Editing a minibinder against a bacterial morphogenetic protein

The starting design is a 72-residue helical minibinder that rests its first and third helices against a morphogenetic protein from Gammaproteobacteria, or possibly one domain of it. All structures and binding effects described here are predicted by computer, and none has been measured in a laboratory.

Target sequence: MIFNGEMVRAILDGRKTQTRRIIKPQPFDRSQYRRDHQIEIISGRAENGDEIDGLYAYTKSTGGTWDAKCPFGQPGDRLWVRETSGLQVRRDALGGTGEFRVYRASNPDAIRYKTASGETAPIKWVPSIHMPRYASRITLEITDVRVERLKHIPRDGIIAEGYPAERAIDGGDYDQFLWYRDLWESIYGVGSWQANPWIWVIEFKQIK

Starting binder sequence: MKEYTYDEVEEILKEVNEEEAKKLLKEVVEYLKSQGVSKSDIMFFYLLVRDGEFGKKGEEALEYMKKLIEEN

Computed backbone of the complex, before any changes:
Amino acid sequence: MIFNGEMVRAILDGRKTQTRRIIKPQPFDRSQYRRDHQIEIISGRAENGDEIDGLYAYTKSTGGTWDAKCPFGQPGDRLWVRETSGLQVRRDALGGTGEFRVYRASNPDAIRYKTASGETAPIKWVPSIHMPRYASRITLEITDVRVERLKHIPRDGIIAEGYPAERAIDGGDYDQFLWYRDLWESIYGVGSWQANPWIWVIEFKQIK
Amino acid sequence: MKEYTYDEVEEILKEVNEEEAKKLLKEVVEYLKSQGVSKSDIMFFYLLVRDGEFGKKGEEALEYMKKLIEEN
């Protein structure tokens, strides 16, 4: 699961315990919400007795049936975190050199090495999408999965998304609202907040 | 889900006049206060409605709602 540097810091600080991800494909025409648009979560065993592999969102509506498998898993499953990382050169005790992994979220100003003239060589940061599993330092356990409309998010949901501690010093309810709306649109583009899509709510705890 | 979700309130607000909107929003605030919901959580709900479709045209009803939230 991919997180940006601020989200990674929020996870490590214990502030971020939820993430919201758009459901693909969407179950209904986004032009109009209706009360009869009901979505259920199903897992374990279908009504016909067949075993279900994973967790699904499911609905019947006037437009027919729809389902989507949760791509993140189900309660009890573990997720490894992908984040921006790179390698720093350090001297070993024998005068040789070794490479040590650093993470941009924790060490944004890290350098690869410093030359004899005092010039710095920058880290070649590896994008989060290219992080190999063995490089991941954070493991999450899913504790709950829900399906909601985006604008059902309560204020404590904003906090659980990782509202920054530095903004909390002077921020009020409006700042919390703006922060999350802007975050959502930074990920999904302009107009994505007002679209008010159906989303996965993934609750988790850090286990490593 | 909560009894007063953003979607449920917005659906009703699309079909009502300003006086009906004030009545609905008053009922929402009074209910949430009766359930022990904090002022901050009710204010957050107000911000959701203000930022949405109704907020583009329901300025008087929203000002009334805001005053009701702040009265305690």

At the start of the binder's first helix, Thr5, Tyr6 and Asp7 meet the target's Tyr33, Arg149, Lys151, His152 and Asn196. Along its third helix, Ser40, Asp41 and Met43 lie by the target's Arg155 and Asp173. The binder's Phe44, Leu47 and Leu48 cover a largely nonpolar patch around the target's Phe177, and its Asp51 reaches the target's Arg181, Trp193 and Gln194.

Every edit is made in the binder. Each mutant is built from, and compared with, the parent sequence, meaning the best design up to that point.

Mutant 1. What happens on changing Thr5 to Gln? Result: the mutant is less likely to bind, by the model, and is set aside. Thr5, in the loop before the first helix, rests against the target's His152, whereas the mutant cannot be placed reliably on the target. Threonine often caps the start of a helix, a job that the longer glutamine may do less well.

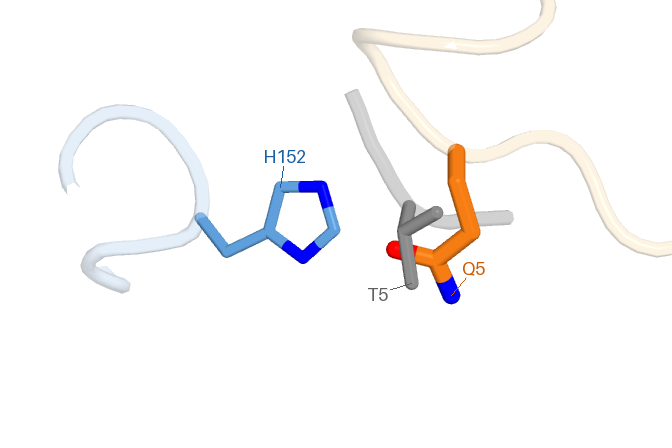
Thr5 to Gln beside the target's His152, with the old side chain gray, the new one orange and target residues blue. Each close-up shows one of several predicted models, with close polar atoms joined by dashes; only those that persist from model to model count as bonds in the text.

Mutant 2. How does the binder respond to Leu32 to Lys together with Arg50 to Lys? Result: by the model it is more likely to bind, and this becomes the parent sequence. Position 32, in the second helix, makes no lasting target contact with either side chain. Arg50, in the third, only grazes the target's Tyr174, and Lys50 keeps no steady contact. The contacts do not explain the gain, and neither edit can be credited alone.

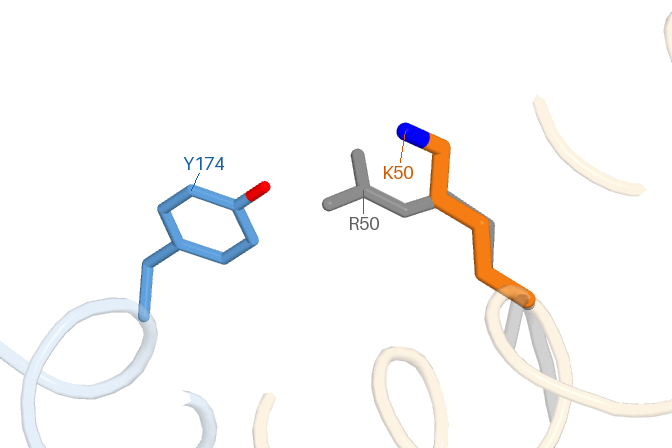
Arg50 to Lys near the target's Tyr174.

Mutant 3. What follows from Tyr6 to Phe combined with Asp51 to Ala? Result: the model rates binding far less likely, and the parent sequence stays. Tyr6 leans on the target's Lys151 and hydrogen-bonds to it. Asp51 touches the target's Phe177, forms a salt bridge with Arg181 and hydrogen-bonds to Trp193 and Gln194. Both edits remove polar groups, and no dependable complex emerges, but their effects cannot be separated.

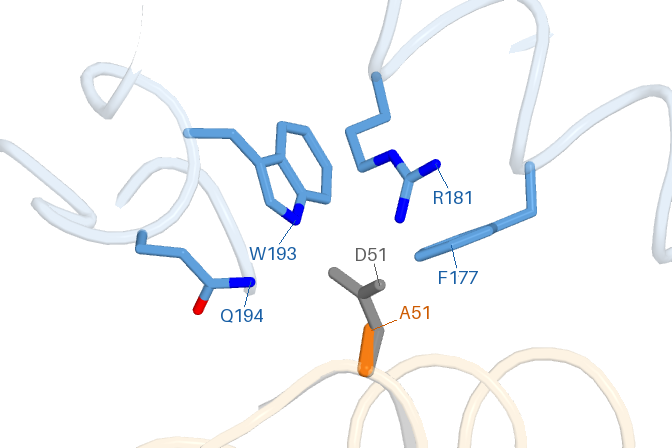
Asp51 to Ala, laid onto the parent's pose, with the target's Phe177, Arg181, Trp193 and Gln194.

Mutant 4. What is the effect of Phe44 to Asn? Result: this mutant is much less likely to bind, by the model, and is dropped. The Phe44 ring nestles among the target's Pro154, Arg155, Ile158 and Phe177. With asparagine the binder's position becomes uncertain, probably because a small polar amide cannot fill that mostly hydrophobic pocket.

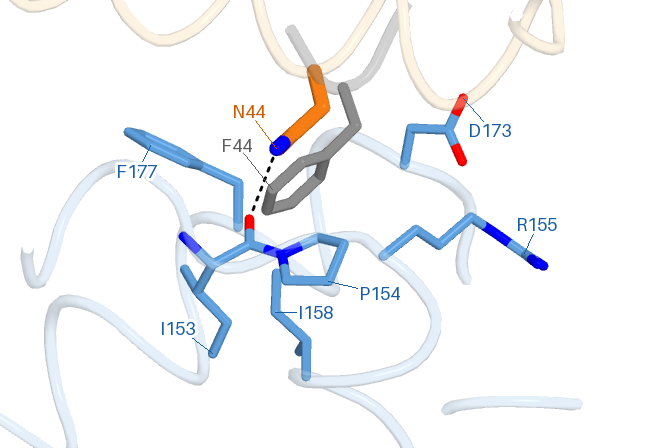
Phe44 to Asn among the target's Pro154, Arg155, Ile158 and Phe177.

Mutant 5. How does Tyr6 to Asp fare? Result: the predicted likelihood of binding falls sharply, so the edit is not kept. Tyrosine offers the target's Lys151 both a broad ring and a hydrogen bond. Aspartate could in principle pair with lysine, yet the model finds no convincing placement, which suggests that charge cannot replace tyrosine's reach and surface.

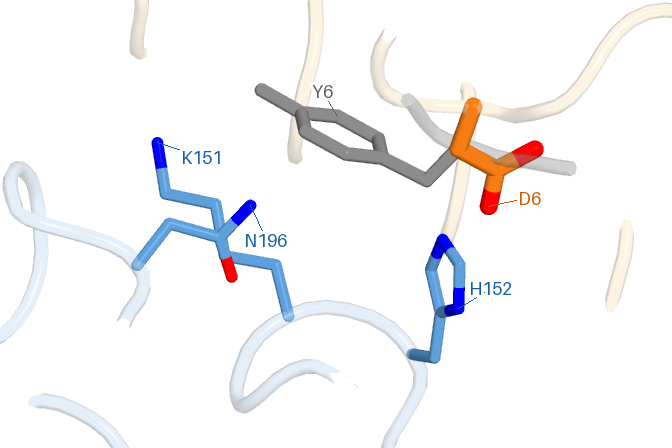
Tyr6 to Asp near the target's Lys151, His152 and Asn196.

Mutant 6. What comes of Gly58 to Met? Result: the model finds this mutant more likely to bind, and it takes over as the parent sequence. Position 58 lies in a binder loop and has no persistent target contact before or after. Replacing a flexible glycine might steady the binder's fold, but the contacts themselves offer no explanation.

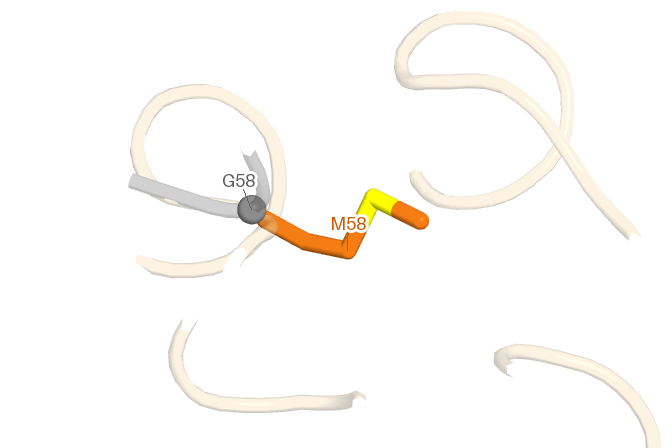
Gly58 to Met, with no target residue close enough to be drawn.

Mutant 7. What does Leu47 to Arg do? Result: binding is more likely, by the model, and the edit joins the parent sequence. Leu47, in the third helix, lies against the target's Asp173, Tyr174 and Phe177. Arginine still lies against both aromatic rings and now forms a salt bridge with Asp173. It probably suits this mixed surface because its hydrocarbon stem does leucine's job while its positive tip complements the acid.

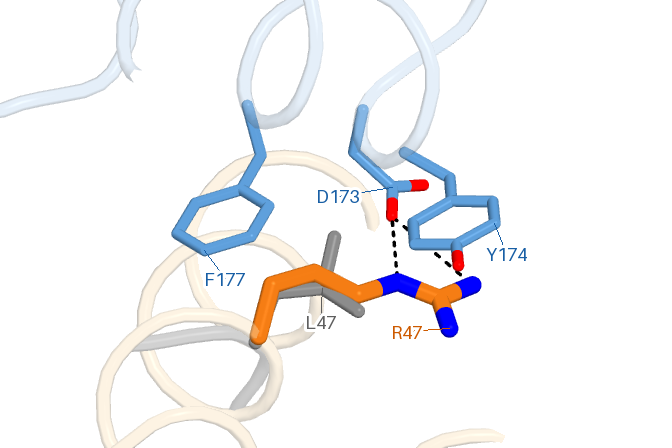
Leu47 to Arg beside the target's Asp173, Tyr174 and Phe177.

Mutant 8. What happens when Thr5 to Ser accompanies Tyr6 to Phe? Result: the pair is far less likely to bind, by the model, and is discarded. Thr5 now only brushes the target's His152, while Tyr6 still hydrogen-bonds to the target's Lys151. The mutant has no reliable docking. Loss of the tyrosine hydroxyl is a plausible cause, shared with mutant 3, but Tyr6 to Phe comes with another edit both times.

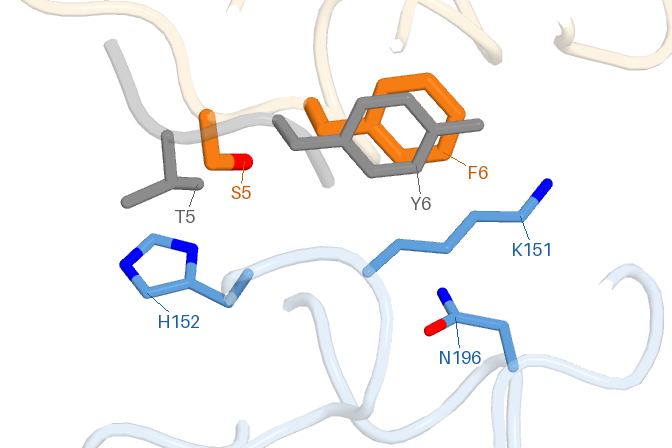
Thr5 to Ser and Tyr6 to Phe near the target's Lys151, His152 and Asn196.

Mutant 9. How does the binder respond to Asp41 to Gln? Result: its modelled chance of binding drops steeply, and the parent sequence stands. Asp41, early in the third helix, sits against the target's Arg155 and forms a salt bridge with it. Glutamine is polar but neutral, and the model cannot settle on a complex, so the negative charge seems to matter.

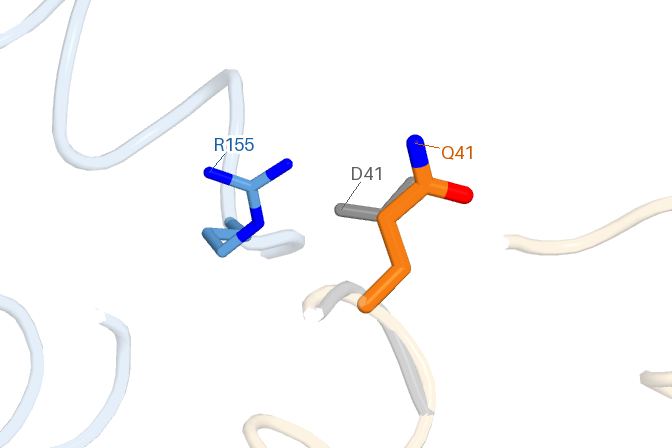
Asp41 to Gln, laid onto the parent's pose, beside the target's Arg155.

Mutant 10. What is the effect of Phe44 to Trp? Result: by the model, the mutant is far less likely to bind, and it is not retained. Tryptophan keeps phenylalanine's contacts with the target's Pro154, Arg155, Ile158 and Phe177, reaches Gln176 and hydrogen-bonds to the backbone of Ile153. Elsewhere, the binder's Asp7 gains a hydrogen bond to the target's His152, while its Glu11 loses a salt bridge with the target's Arg35. The larger ring may shift the binder, though the contacts hardly account for so large a loss.

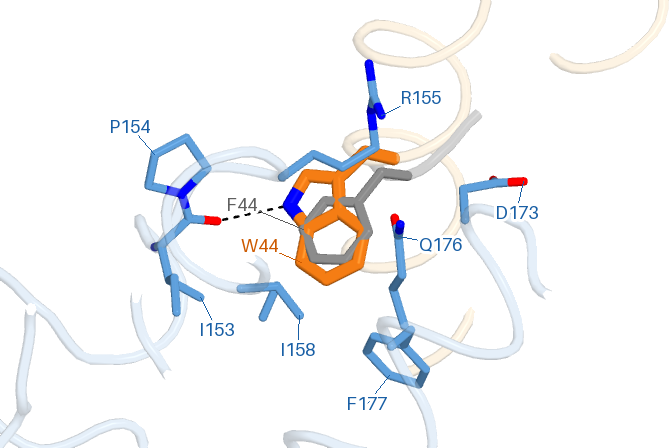
Phe44 to Trp among the target's Ile153, Pro154, Arg155, Ile158, Gln176 and Phe177.

Mutant 11. What follows from Glu11 to Leu with Asp51 to Trp? Result: the model makes binding much less likely, and neither edit is kept. Glu11, in the first helix, pairs with the target's Arg35, and Asp51 pairs with the target's Arg181. Both salt bridges become impossible, and tryptophan may also crowd its polar neighbours. No trustworthy arrangement is found, and either edit could be responsible.

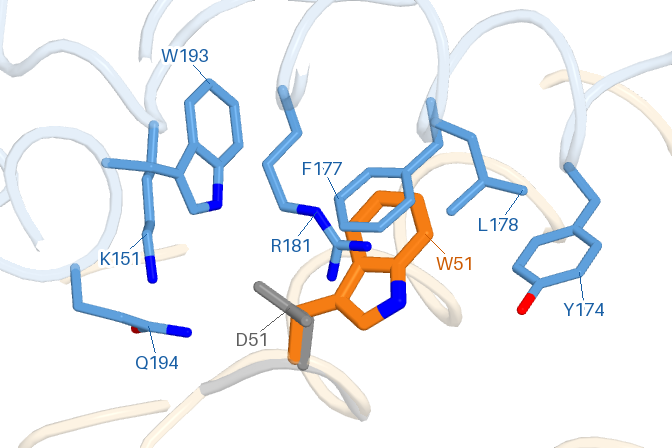
Asp51 to Trp, laid onto the parent's pose, near the target's Phe177, Arg181, Trp193 and Gln194.

Mutant 12. How do Asp41 to Leu and Glu53 to Val fare together? Result: this combination is far less likely to bind, by the model, and is left behind. Leucine cannot reproduce Asp41's salt bridge with the target's Arg155, while Glu53, in a loop, has only marginal contact with the target's Gln194. The mutant's placement is unresolved. Mutant 9 makes position 41 the likelier cause, without clearing position 53.

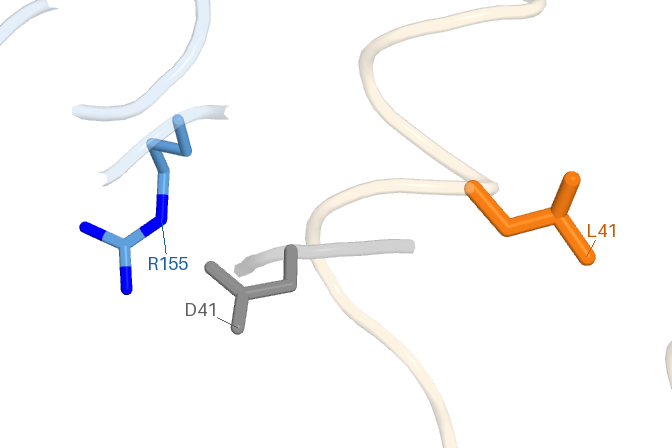
Asp41 to Leu, laid onto the parent's pose, beside the target's Arg155.

Mutant 13. What comes of Asp7 to Leu? Result: predicted binding becomes far less likely, leaving the parent sequence unchanged. Asp7, in the first helix, forms a salt bridge with the target's Arg149 and a hydrogen bond to its Asn196. Leucine's side chain can make neither, which probably explains why the model no longer docks the binder with any certainty.

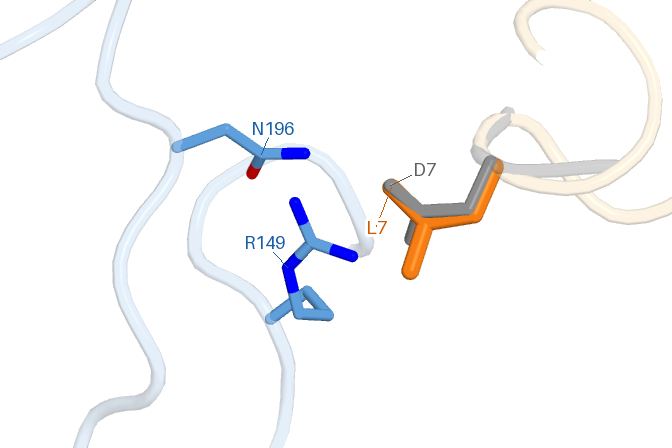
Asp7 to Leu, laid onto the parent's pose, near the target's Arg149 and Asn196.

Mutant 14. What does Asp7 to Gln do? Result: it too leaves the binder much less likely to bind, by the model, and is dropped. Glutamine could still hydrogen-bond to the target's Asn196, but it is longer and has no charge to pair with the target's Arg149. Again no clear binding mode appears, suggesting that polarity alone is insufficient here.

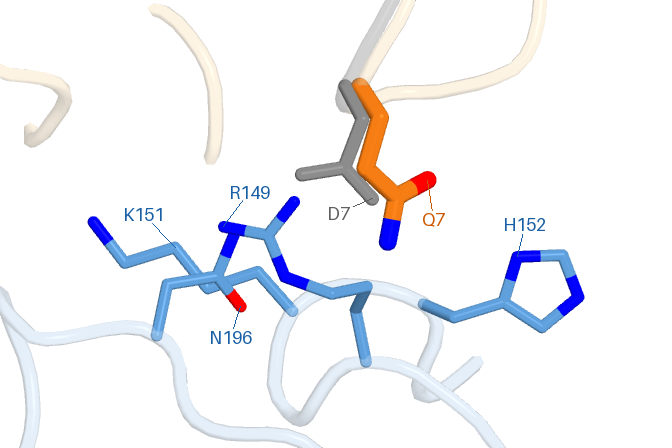
Asp7 to Gln, laid onto the parent's pose, near the target's Arg149, Lys151, His152 and Asn196.

Mutant 15. What happens with Phe44 to Ala plus Asp51 to Arg? Result: the model judges the mutant far less likely to bind, and the parent sequence remains. Alanine removes the ring that sits between the target's Pro154, Ile158 and Phe177, and arginine puts a positive charge where Asp51 paired with the target's Arg181. A cavity, charge repulsion or both could explain the absence of a credible complex.

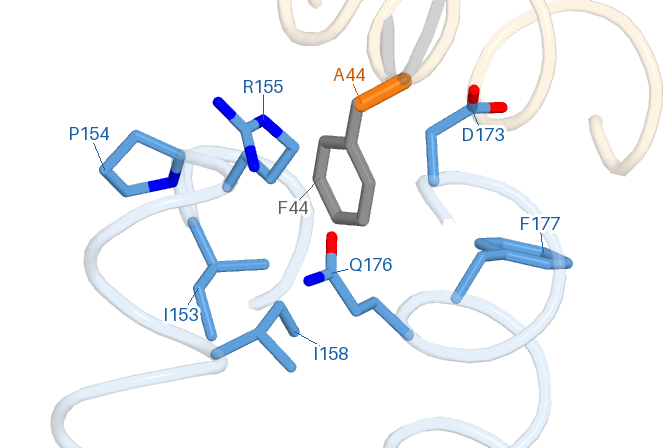
Phe44 to Ala, laid onto the parent's pose, among the target's Pro154, Arg155, Ile158 and Phe177.

Mutant 16. What is the effect of Leu48 to Phe? Result: binding is much less likely, by the model, so leucine stays. Leu48, in the third helix, touches the target's Phe177 and Trp193, and phenylalanine extends this to Lys151 and Ile153. However, the binder's Ser40 leaves the target's Arg155, and its Glu11 loses the salt bridge with the target's Arg35. That arginine instead meets the binder's Glu8 and comes near its like-charged Lys2. The extra bulk seems to nudge the binder out of its seat.

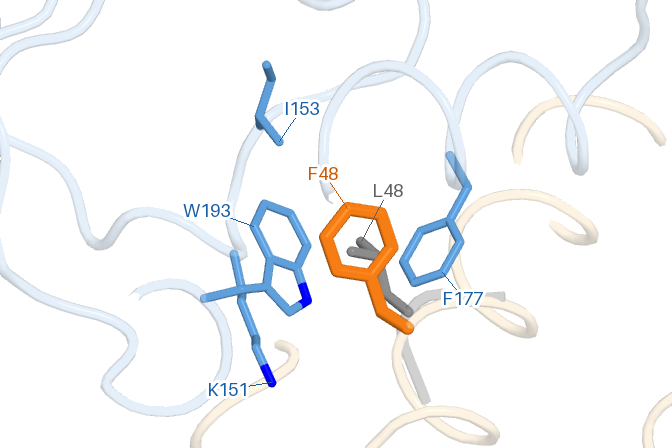
Leu48 to Phe among the target's Lys151, Ile153, Phe177 and Trp193.

Mutant 17. How does Phe44 to Arg fare? Result: the computed likelihood of binding is far lower, and the edit is not carried forward. The model cannot position this mutant reliably. Whereas arginine at position 47 finds an acidic partner, here it would replace a ring in a mostly nonpolar pocket and bring a positive charge near the target's Arg155.

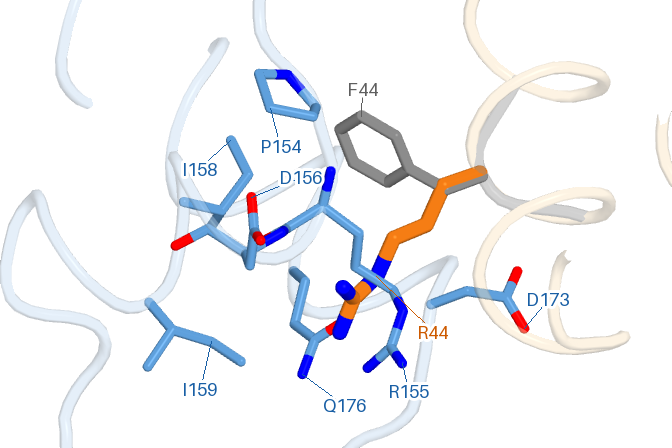
Phe44 to Arg, laid onto the parent's pose, near the target's Pro154, Arg155, Ile158 and Asp173.

Mutant 18. What follows from Phe44 to Val? Result: by the model this mutant is far less likely to bind, and phenylalanine is retained. Valine is hydrophobic, but probably too short to span the target's Pro154, Arg155, Ile158 and Phe177, and no well-defined complex results. Taken with tryptophan, this suggests that the pocket selects for size and shape as well as hydrophobicity.

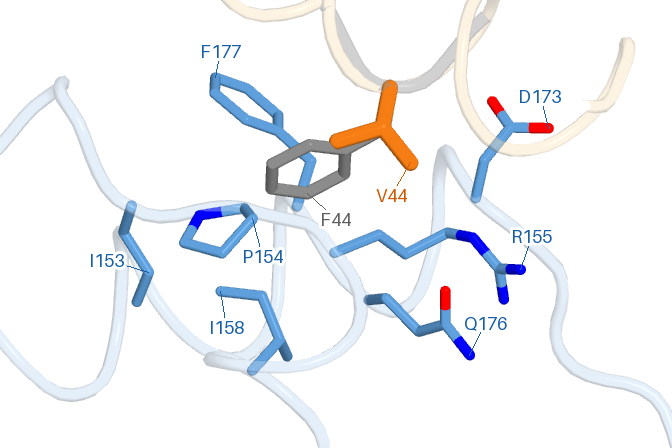
Phe44 to Val, laid onto the parent's pose, among the target's Pro154, Arg155, Ile158 and Phe177.

The best design overall is mutant 7, which carries Leu32 to Lys, Leu47 to Arg, Arg50 to Lys and Gly58 to Met. By the model it is far more likely to bind than the starting design, and its interface is predicted with confidence.

Final binder sequence: MKEYTYDEVEEILKEVNEEEAKKLLKEVVEYKKSQGVSKSDIMFFYRLVKDGEFGKKMEEALEYMKKLIEEN

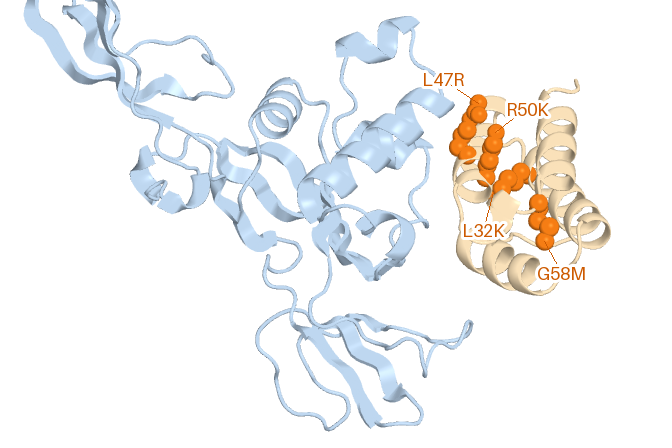
The whole final complex, with the target pale blue, the binder pale orange and side chains that differ from the start as orange spheres.

For this target, the predictions favor a closely fitted hydrophobic core surrounded by complementary charges. The core is the binder's Phe44, among the target's Pro154, Ile158 and Phe177, and the binder's Leu48, against the target's Phe177 and Trp193. Around it, they favor aspartates at binder positions 7 and 41, facing the target's Arg149 and Arg155, and arginine at 47, facing the target's Asp173. They also favor keeping the binder's Tyr6 against the target's Lys151 and, more mildly, Thr5 over glutamine. The binder's Glu11 and Asp51, paired with the target's Arg35 and Arg181, look worth preserving, although neither is ever edited alone. The changes to avoid, by the model, are neutralizing these acids, replacing Phe44 with anything smaller, larger or charged, and enlarging Leu48, even when a bigger side chain touches more of the target.